# A helical minibinder against a DinB-like protein

The starting design is a 90-residue minibinder that lays its second and third helices, and a short C-terminal tail, against a DinB-like domain-containing protein from Actinomycetota. All structures and effects on binding described here are a model's presumably reasonable guesses, and none has been measured.

Target: MTKFAGADDLRAAEFVHTSLRGARFTGVDLSEAVIREADLCKVRMRAVDVRDSEIDAPWLFEAENYLLVNGVDVVPLVDAELNRRFPGRVERHADDPAGLRSAWSALERTWSATLERVQTMPTGTVDISIDGEWSFAQTLRHLIMATDTWLGRAILEKDQPYHPIGQPDSSYEDDGRSPFQTERPTYSDVLDVRAGRVAMMRDFLAAATADELAAPRKNPHAPEHEETVLSCLHTILEEEWEHHRYAVRDLDAIDVRTGVRTGARIAASERRRRPDDVR

Starting design: GSFFEELLEDLNSRPFASLKDDLAAMHKALHKFWDYIEKQAAKLEADSDDDDAEERREELEEDEENYEKFREEYRELRRIYYGDFFYKRR

Predicted starting complex, target first:
């Protein structure tokens, strides 16, 4: 059993592809720690200070999960709040053609509004990376690739579905024949190709039938695993909503850094006044 | 050991409809396997003077190795799924 104590200085230590299952932390300072791609299931944190902390947990809303904060299961509260912030997000689980068309229409309106917002922001906004995350332009390029992967390769079974402008992630295996260009595209080109992929989804869903949704498909990343047309469409919808949420988070951060506030919020004196029912 | 083999048989008998569903099932199976391993380790520690303790220790080591292999498979598939969705890395 390895033990680290007060004489050990472990600031900025890295734990990579290893197991800390059953580890015990007592009297430690984990402030500013960064945890990525970790399994924190059944972790028990007691008497911890978590002020100004952030959790992004993509499995949180699937199956019968809970997350207790001071004894309160916050899973349904967080899900409800995300649906409130992002109208139409609740439709992402639609299982029939009409529901899927409605879900896609909500995404089209949502992205259209965000694209308009970006036009009001300073030149260069689309290329800014916050905390090492994809820029807004990179996000659109990734969604082009995601549509080509799940609609083009998986559903439509195209041999080479990828537009060169797409942005692969770190899980893409490059075997020396990458379809993706190395040159950074213009934002105008990104918008044009993205609009084409949005239209491709709209046209597919306009023609989709209930029987087609149940048709089996191979997973485009792990072909030994099965999909259906429907499960591929759900993956596209999830890609769209999650990357939209990340984009909005980062656009909000850019507004704070530049002092630009959408909607022209006035100074702190107006923040002290909240709407209430006092005459 | 035999627990792991039964776990895999149960997992492989499921009707799968997507990689997302497979990952959820694998995640649940991984935590079930670890709970079993922790229980066996605690029993062995409590009964370290048992006549069959060395055989049980060897079985525990095999289960721990199988757990790590299974965890690695899950982690790689999860990286494919979530790396495509949520995070980039350099």
């Amino acid at each position: 059993m390895t033990k680290f104590a007060g004489a050990d200085d472990l600031r900025a230590a890295e734990f990579v592809h290893t197991s800390l299952r059953g580890a015990r932390f007592t009297g430690v300072d984990l402030s500013e720690a960064v945890i990525r791609e970790a399994d924190l299931c059944k972790v028990r944190m007691r008497a911890v200070d978590v002020r100004d902390s952030e959790i992004d947990a993509p499995w949180l809303f699937e199956a019968e999960n809970y997350l207790l904060v001071n004894g309160v299961d916050v899973v349904p509260l967080v899900d409800a709040e995300l649906n409130r912030r992002f109208p139409g997000r609740v439709e992402r689980h639609a299982d029939d053609p009409a529901g899927l068309r409605s879900a896609w229409s909500a995404l089209e309106r949502t992205w259209s509004a965000t694209l308009e917002r970006v036009q009001t922001m300073p030149t260069g906004t689309v290329d800014i990376s916050i905390d090492g995350e994809w820029s807004f332009a990179q996000t659109l390029r990734h969604l082009i690739m995601a549509t080509d992967t799940w609609l083009g390769r998986a559903i439509l079974e195209k041999d080479q579905p990828y537009h060169p402008i797409g942005q692969p992630d770190s899980s893409y295996e490059d075997d020396g024949r990458s379809p993706f260009q190395t040159e950074r595209p213009t934002y105008s080109d990104v918008l044009d190709v993205r609009a084409g992929r949005v239209a491709m989804m709209r046209d597919f869903l306009a023609a989709a039938t209930a029987d087609e949704l149940a048709a089996p498909r191979k997973n485009p990343h792990a072909p030994e695993h099965e999909e259906t047309v429907l499960s591929c469409l759900h993956t596209i919808l999830e890609e769209e909503w999650e990357h939209h949420r990340y984009a909005v988070r980062d656009l909000d951060a850019i507004d704070v850094r530049t002092g630009v506030r959408t909607g022209a919020r006035i100074a702190a004196s107006e923040r002290r006044r909240r709407p209430d029912d006092v005459r | 050991g035999s627990f792991f083999e039964e776990l895999l048989e149960d997992l492989n008998s499921r009707p799968f409809a997507s990689l997302k569903d497979d990952l959820a099932a694998m995640h649940k199976a991984l935590h079930k396997f670890w709970d079993y391993i922790e229980k066996q380790a605690a029993k062995l520690e409590a009964d370290s003077d048992d006549d069959d303790a060395e055989e049980r220790r060897e079985e525990l080591e095999e289960d721990e190795e199988n757990y790590e292999k299974f965890r690695e498979e899950y982690r790689e598939l999860r990286r494919i799924y979530y790396g495509d969705f949520f995070y980039k890395r350099r």

The binder's second helix runs past target His225, Glu62, Cys41 and Lys42. Its third helix meets target Arg21 and Trp59, then sets Phe85 and Phe86 against the target helix bearing Glu239 and Glu242, while the tail reaches target Trp134. Each trial modifies the baseline, the best design so far, and substitutions always refer to the binder.

## The helical face and tail

The first trial puts glutamate in place of Lys20, arginine in place of Leu23 and phenylalanine in place of Arg78. Predicted binding shows a large loss, and the model cannot place the variant reliably. Lys20 originally touches target Glu62, which could repel a glutamate, and Arg78 lies against target Trp59, but the causes cannot be separated.

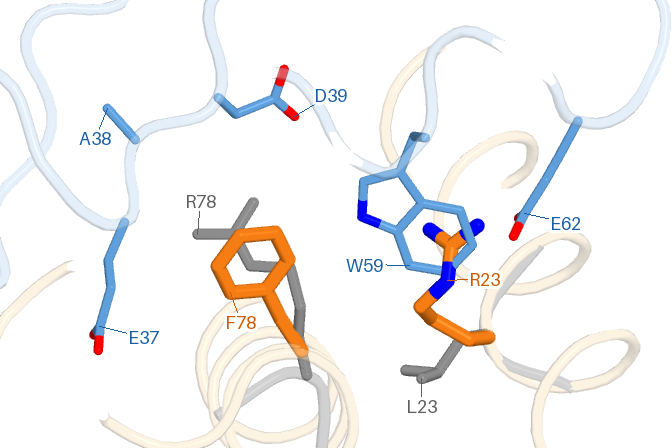
Phe78 and Arg23 overlaid on the baseline pose near target Trp59 and Glu62, with old side chains gray, new ones orange and target residues blue. Here and below, any dashes link polar atoms that lie close in one sampled model; the description keeps to bonds found in a majority of the models.

With phenylalanine in place of Leu23, lysine in place of Arg78 and phenylalanine in place of Tyr82, the model reckons the variant a far weaker binder. Again the pose is uncertain. Arg78 and Tyr82 both rest on target Trp59, so even conservative changes may disturb that patch. Leu23 has no stable target contact but could support the fold.

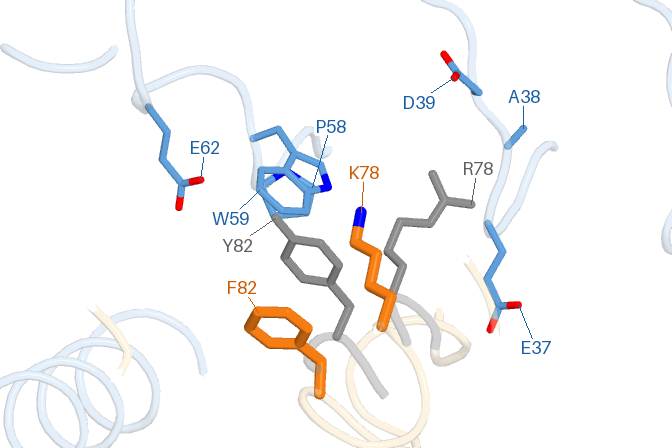
Phe82 and Lys78 overlaid on the baseline pose near target Asp39, Pro58 and Trp59.

Given tryptophan in place of Glu68, leucine in place of Ile80 and serine in place of Asp84, predicted recognition roughly equals the baseline's. Ser84 replaces a charge near target Asp169 and Glu239 with a hydrogen bond to Glu239. Trp68 meets target Ser19 and Arg21, but Leu80 loosens the contact with target His221, perhaps offsetting these additions.

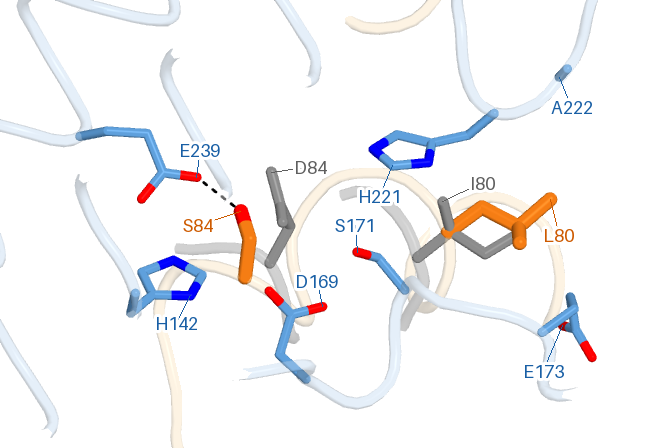
Ser84 and Leu80 among target His142, Asp169, His221 and Glu239.

Asparagine in place of Lys20, valine in place of Arg71 and tyrosine in place of Arg89 bring a predicted loss, with no dependable pose. Both arginines only graze the target in the baseline, but all three substitutions remove positive charge, which may matter on this largely acidic surface.

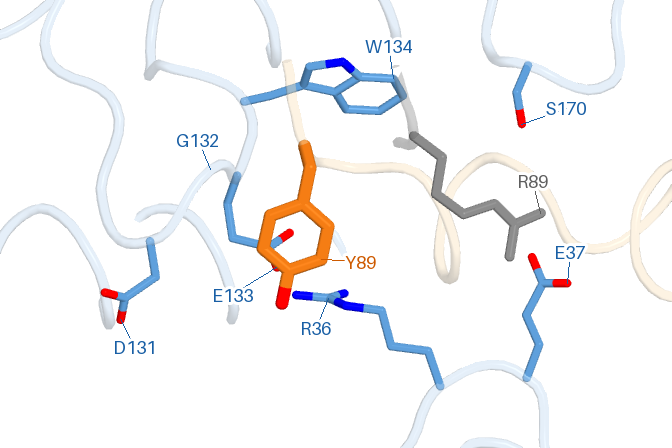
Tyr89 overlaid on the baseline pose near target Arg36, Trp134 and Ser170.

With phenylalanine in place of Tyr74 and arginine in place of Lys88, the modelled interaction is essentially undisturbed. Position 74 stays clear of the target. Arg88 keeps the contact with target Trp134, adds a backbone hydrogen bond there and reaches target Tyr246, without evident benefit. The starting design remains the baseline.

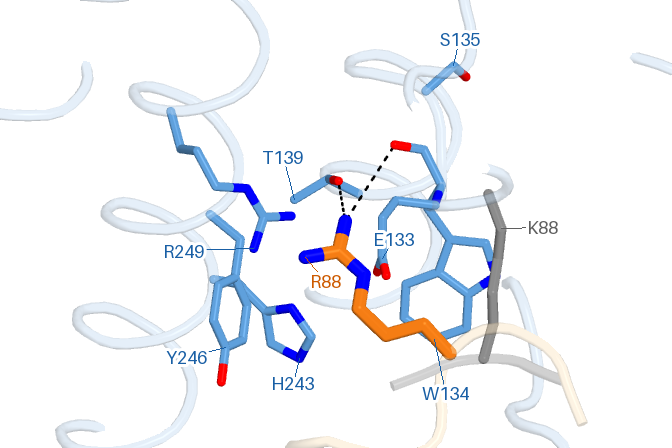
Arg88 beside target Trp134 and Tyr246.

## The central patch and polar rim

For leucine in place of Tyr67 and isoleucine in place of Phe85, the predicted result is a gain, and both are carried forward. Leu67 gives up a hydrogen bond to target Arg21. Ile85 trades target Thr235 for Glu238 and Glu242 while retaining Glu239, so a compact branched side chain may sit better here. Binder Glu38 also gains a salt bridge to target Lys42.

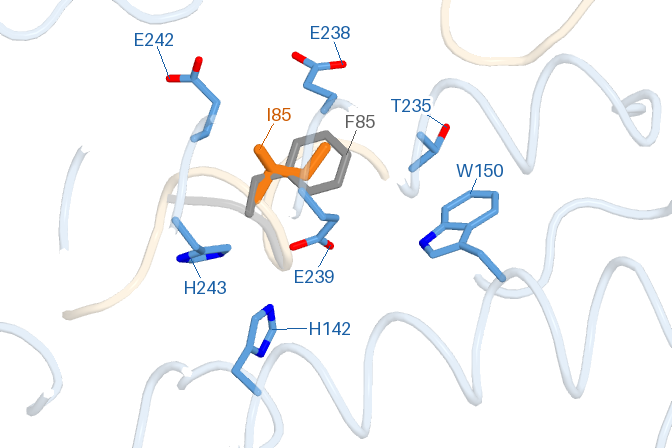
Ile85 against target Glu238, Glu239 and Glu242.

Histidine in place of Lys20, leucine in place of His31 and glutamate in place of Leu67 make a far weaker binder by the model's reckoning. Glu67 pairs with target Arg21, but His20 exchanges salt bridges to target Glu62 and Glu238 for a hydrogen bond to Glu62. Leu31 shifts from target Cys41 to Lys42, which loses its bridge to binder Glu38. The lost charge pairs plausibly outweigh the new one.

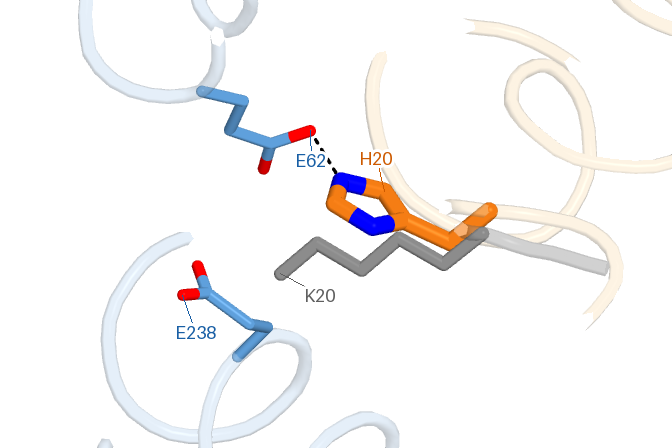
His20 near target Glu62 and Glu238.

With glutamate in place of Asp22 alone, predicted recognition improves, and the substitution is kept. Either acid hydrogen-bonds to target His225. The longer one may let the neighbouring backbone settle, since binder Leu19 gains a backbone hydrogen bond with target Glu226 as binder Phe16 draws away from it.

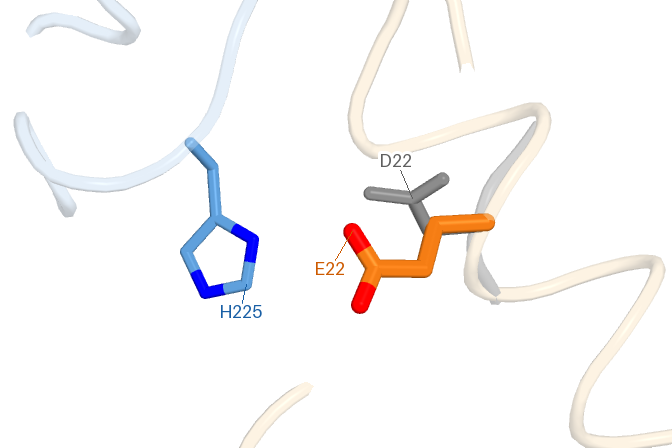
Glu22 beside target His225.

Tryptophan in place of Glu64 makes no clear difference to computed binding and is not retained. A salt bridge to target Arg21 becomes ring packing, and binder Arg78 loses its bridge to target Asp39. Aromatic rings associate well with arginine, which may compensate.

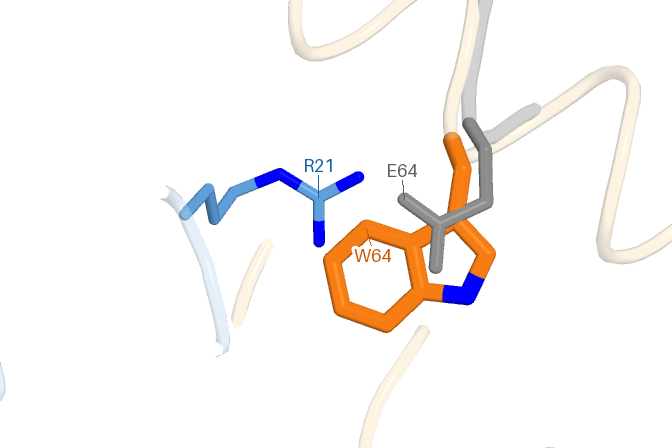
Trp64 beside target Arg21.

Methionine in place of Ala17, serine in place of Asp35 and tyrosine in place of Glu68 undermine the predicted interaction. Met17, like alanine, only brushes the target around Thr228. Ser35 and Tyr68 forfeit salt bridges to target Lys42 and Arg21 respectively, and the bridge from binder Arg78 to target Asp39 disappears, together a likely cost.

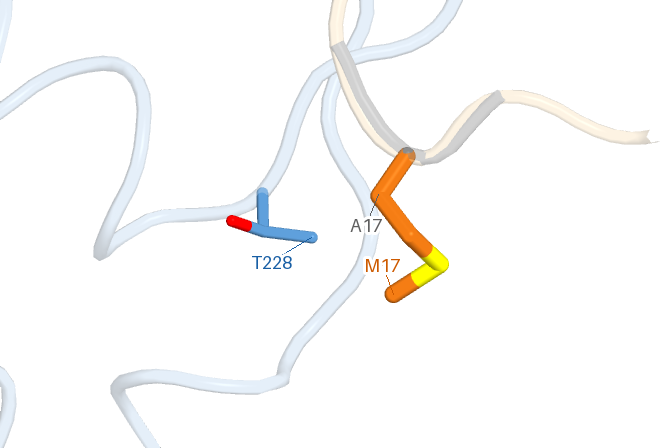
Met17 near target Thr228.

## The tail and neighbouring helical turns

For tyrosine in place of Phe86, arginine in place of Lys88 and glutamine in place of Arg90, the model predicts a gain, and all three join the baseline. The Tyr86 hydroxyl bonds to target Glu242, and Gln90 to target Gln138. Arg88, still against target Trp134, adds a salt bridge to Glu133 and hydrogen bonds to Thr139 and His243. Since the earlier Arg88 variant brought no gain, any benefit from it may depend on its neighbours.

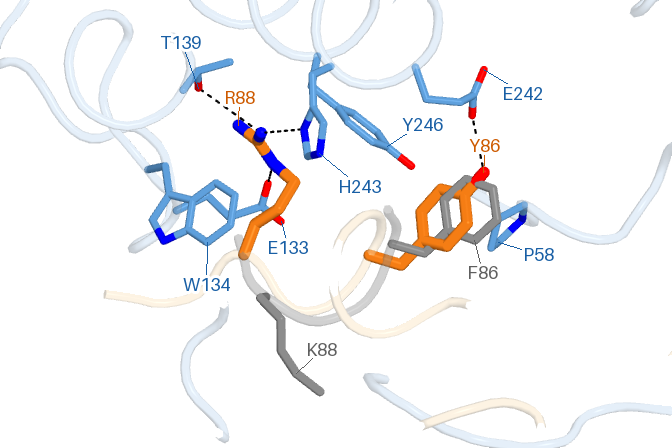
Arg88 and Tyr86 among target Glu133, Trp134, Glu242 and Tyr246.

Aspartate in place of Ser18, aspartate in place of Glu64 and lysine in place of Tyr81 yield a weaker predicted binder. Asp64 preserves the bridge to target Arg21. Lys81 leaves target Trp150 and pairs with Glu227, an acid that Asp18 now also touches. Binder Leu19 loses its hydrogen bond to that residue, and binder Lys20 loses its salt bridges.

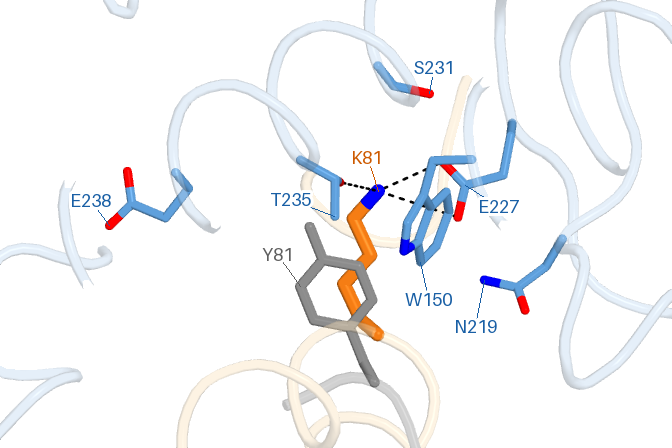
Lys81 among target Trp150, Glu227 and Thr235.

With aspartate in place of Glu68 and, again, lysine in place of Tyr81, predicted recognition about matches the baseline's, and neither is kept. Asp68 still pairs with target Arg21, and Lys81 retains the hydrogen bond to target Thr235. Losing the tyrosine ring therefore seems insufficient to explain the preceding loss.

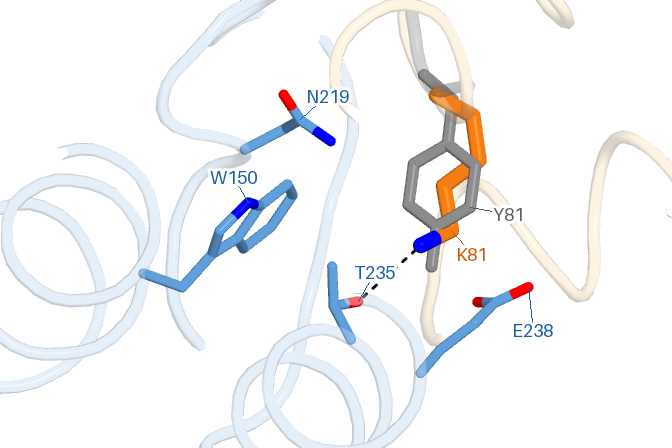
Lys81 near target Trp150 and Thr235.

Histidine in place of Phe16, lysine in place of Arg71 and leucine in place of Tyr87 produce a predicted gain and are carried forward. His16 still only skims target Glu226, and Lys71 leaves a positive charge near target Arg21. Leu87 moves from target Glu37 to Asp169 and forms backbone hydrogen bonds with Ser170, the most visible explanation, though it is not tested alone.

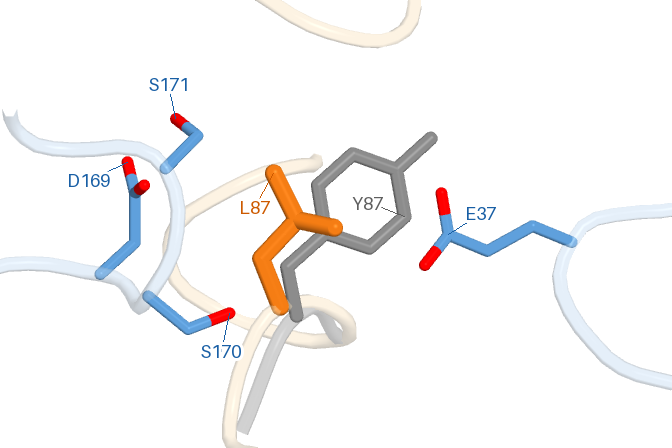
Leu87 with target Glu37, Asp169 and Ser170.

## What the target wants

This last variant is the best overall, with a confidently modelled interface and far better predicted binding than the starting design.

Final design: GSFFEELLEDLNSRPHASLKDELAAMHKALHKFWDYIEKQAAKLEADSDDDDAEERREELEEDEENLEKFKEEYRELRRIYYGDIYLRRQ

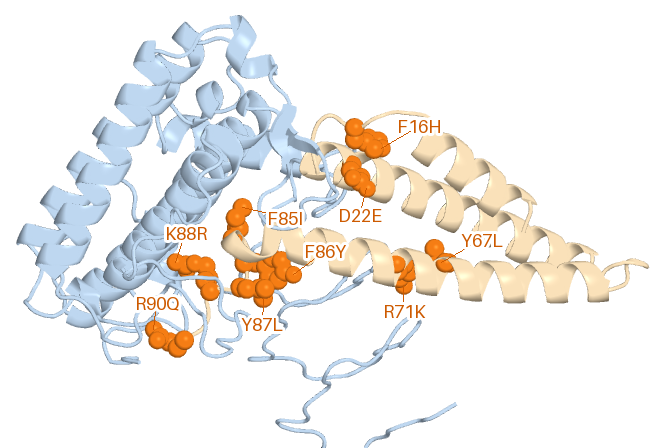
The final complex, with the target pale blue, the binder pale orange and side chains that differ from the start as orange spheres.

The predictions favor a closely fitted C-terminal segment: branched aliphatic side chains at binder positions 85 and 87, tyrosine at 86, and arginine and glutamine at 88 and 90 to hydrogen-bond around target Trp134. These arrive in groups, so their individual shares remain uncertain. The only isolated gain is glutamate at binder position 22, facing target His225.

Elsewhere, the predictions favor complementary charge, with binder Lys20 toward target Glu62 and Glu238, and binder acids at 35 and 38 toward target Lys42. Binder positions 64 and 68, near target Arg21, accept acids or tryptophan, and position 81 can tolerate lysine. They argue against removing the charge at binder position 20, replacing binder Leu23, or disturbing binder Arg78 and Tyr82 over target Trp59, although each of these warnings rests on combined substitutions.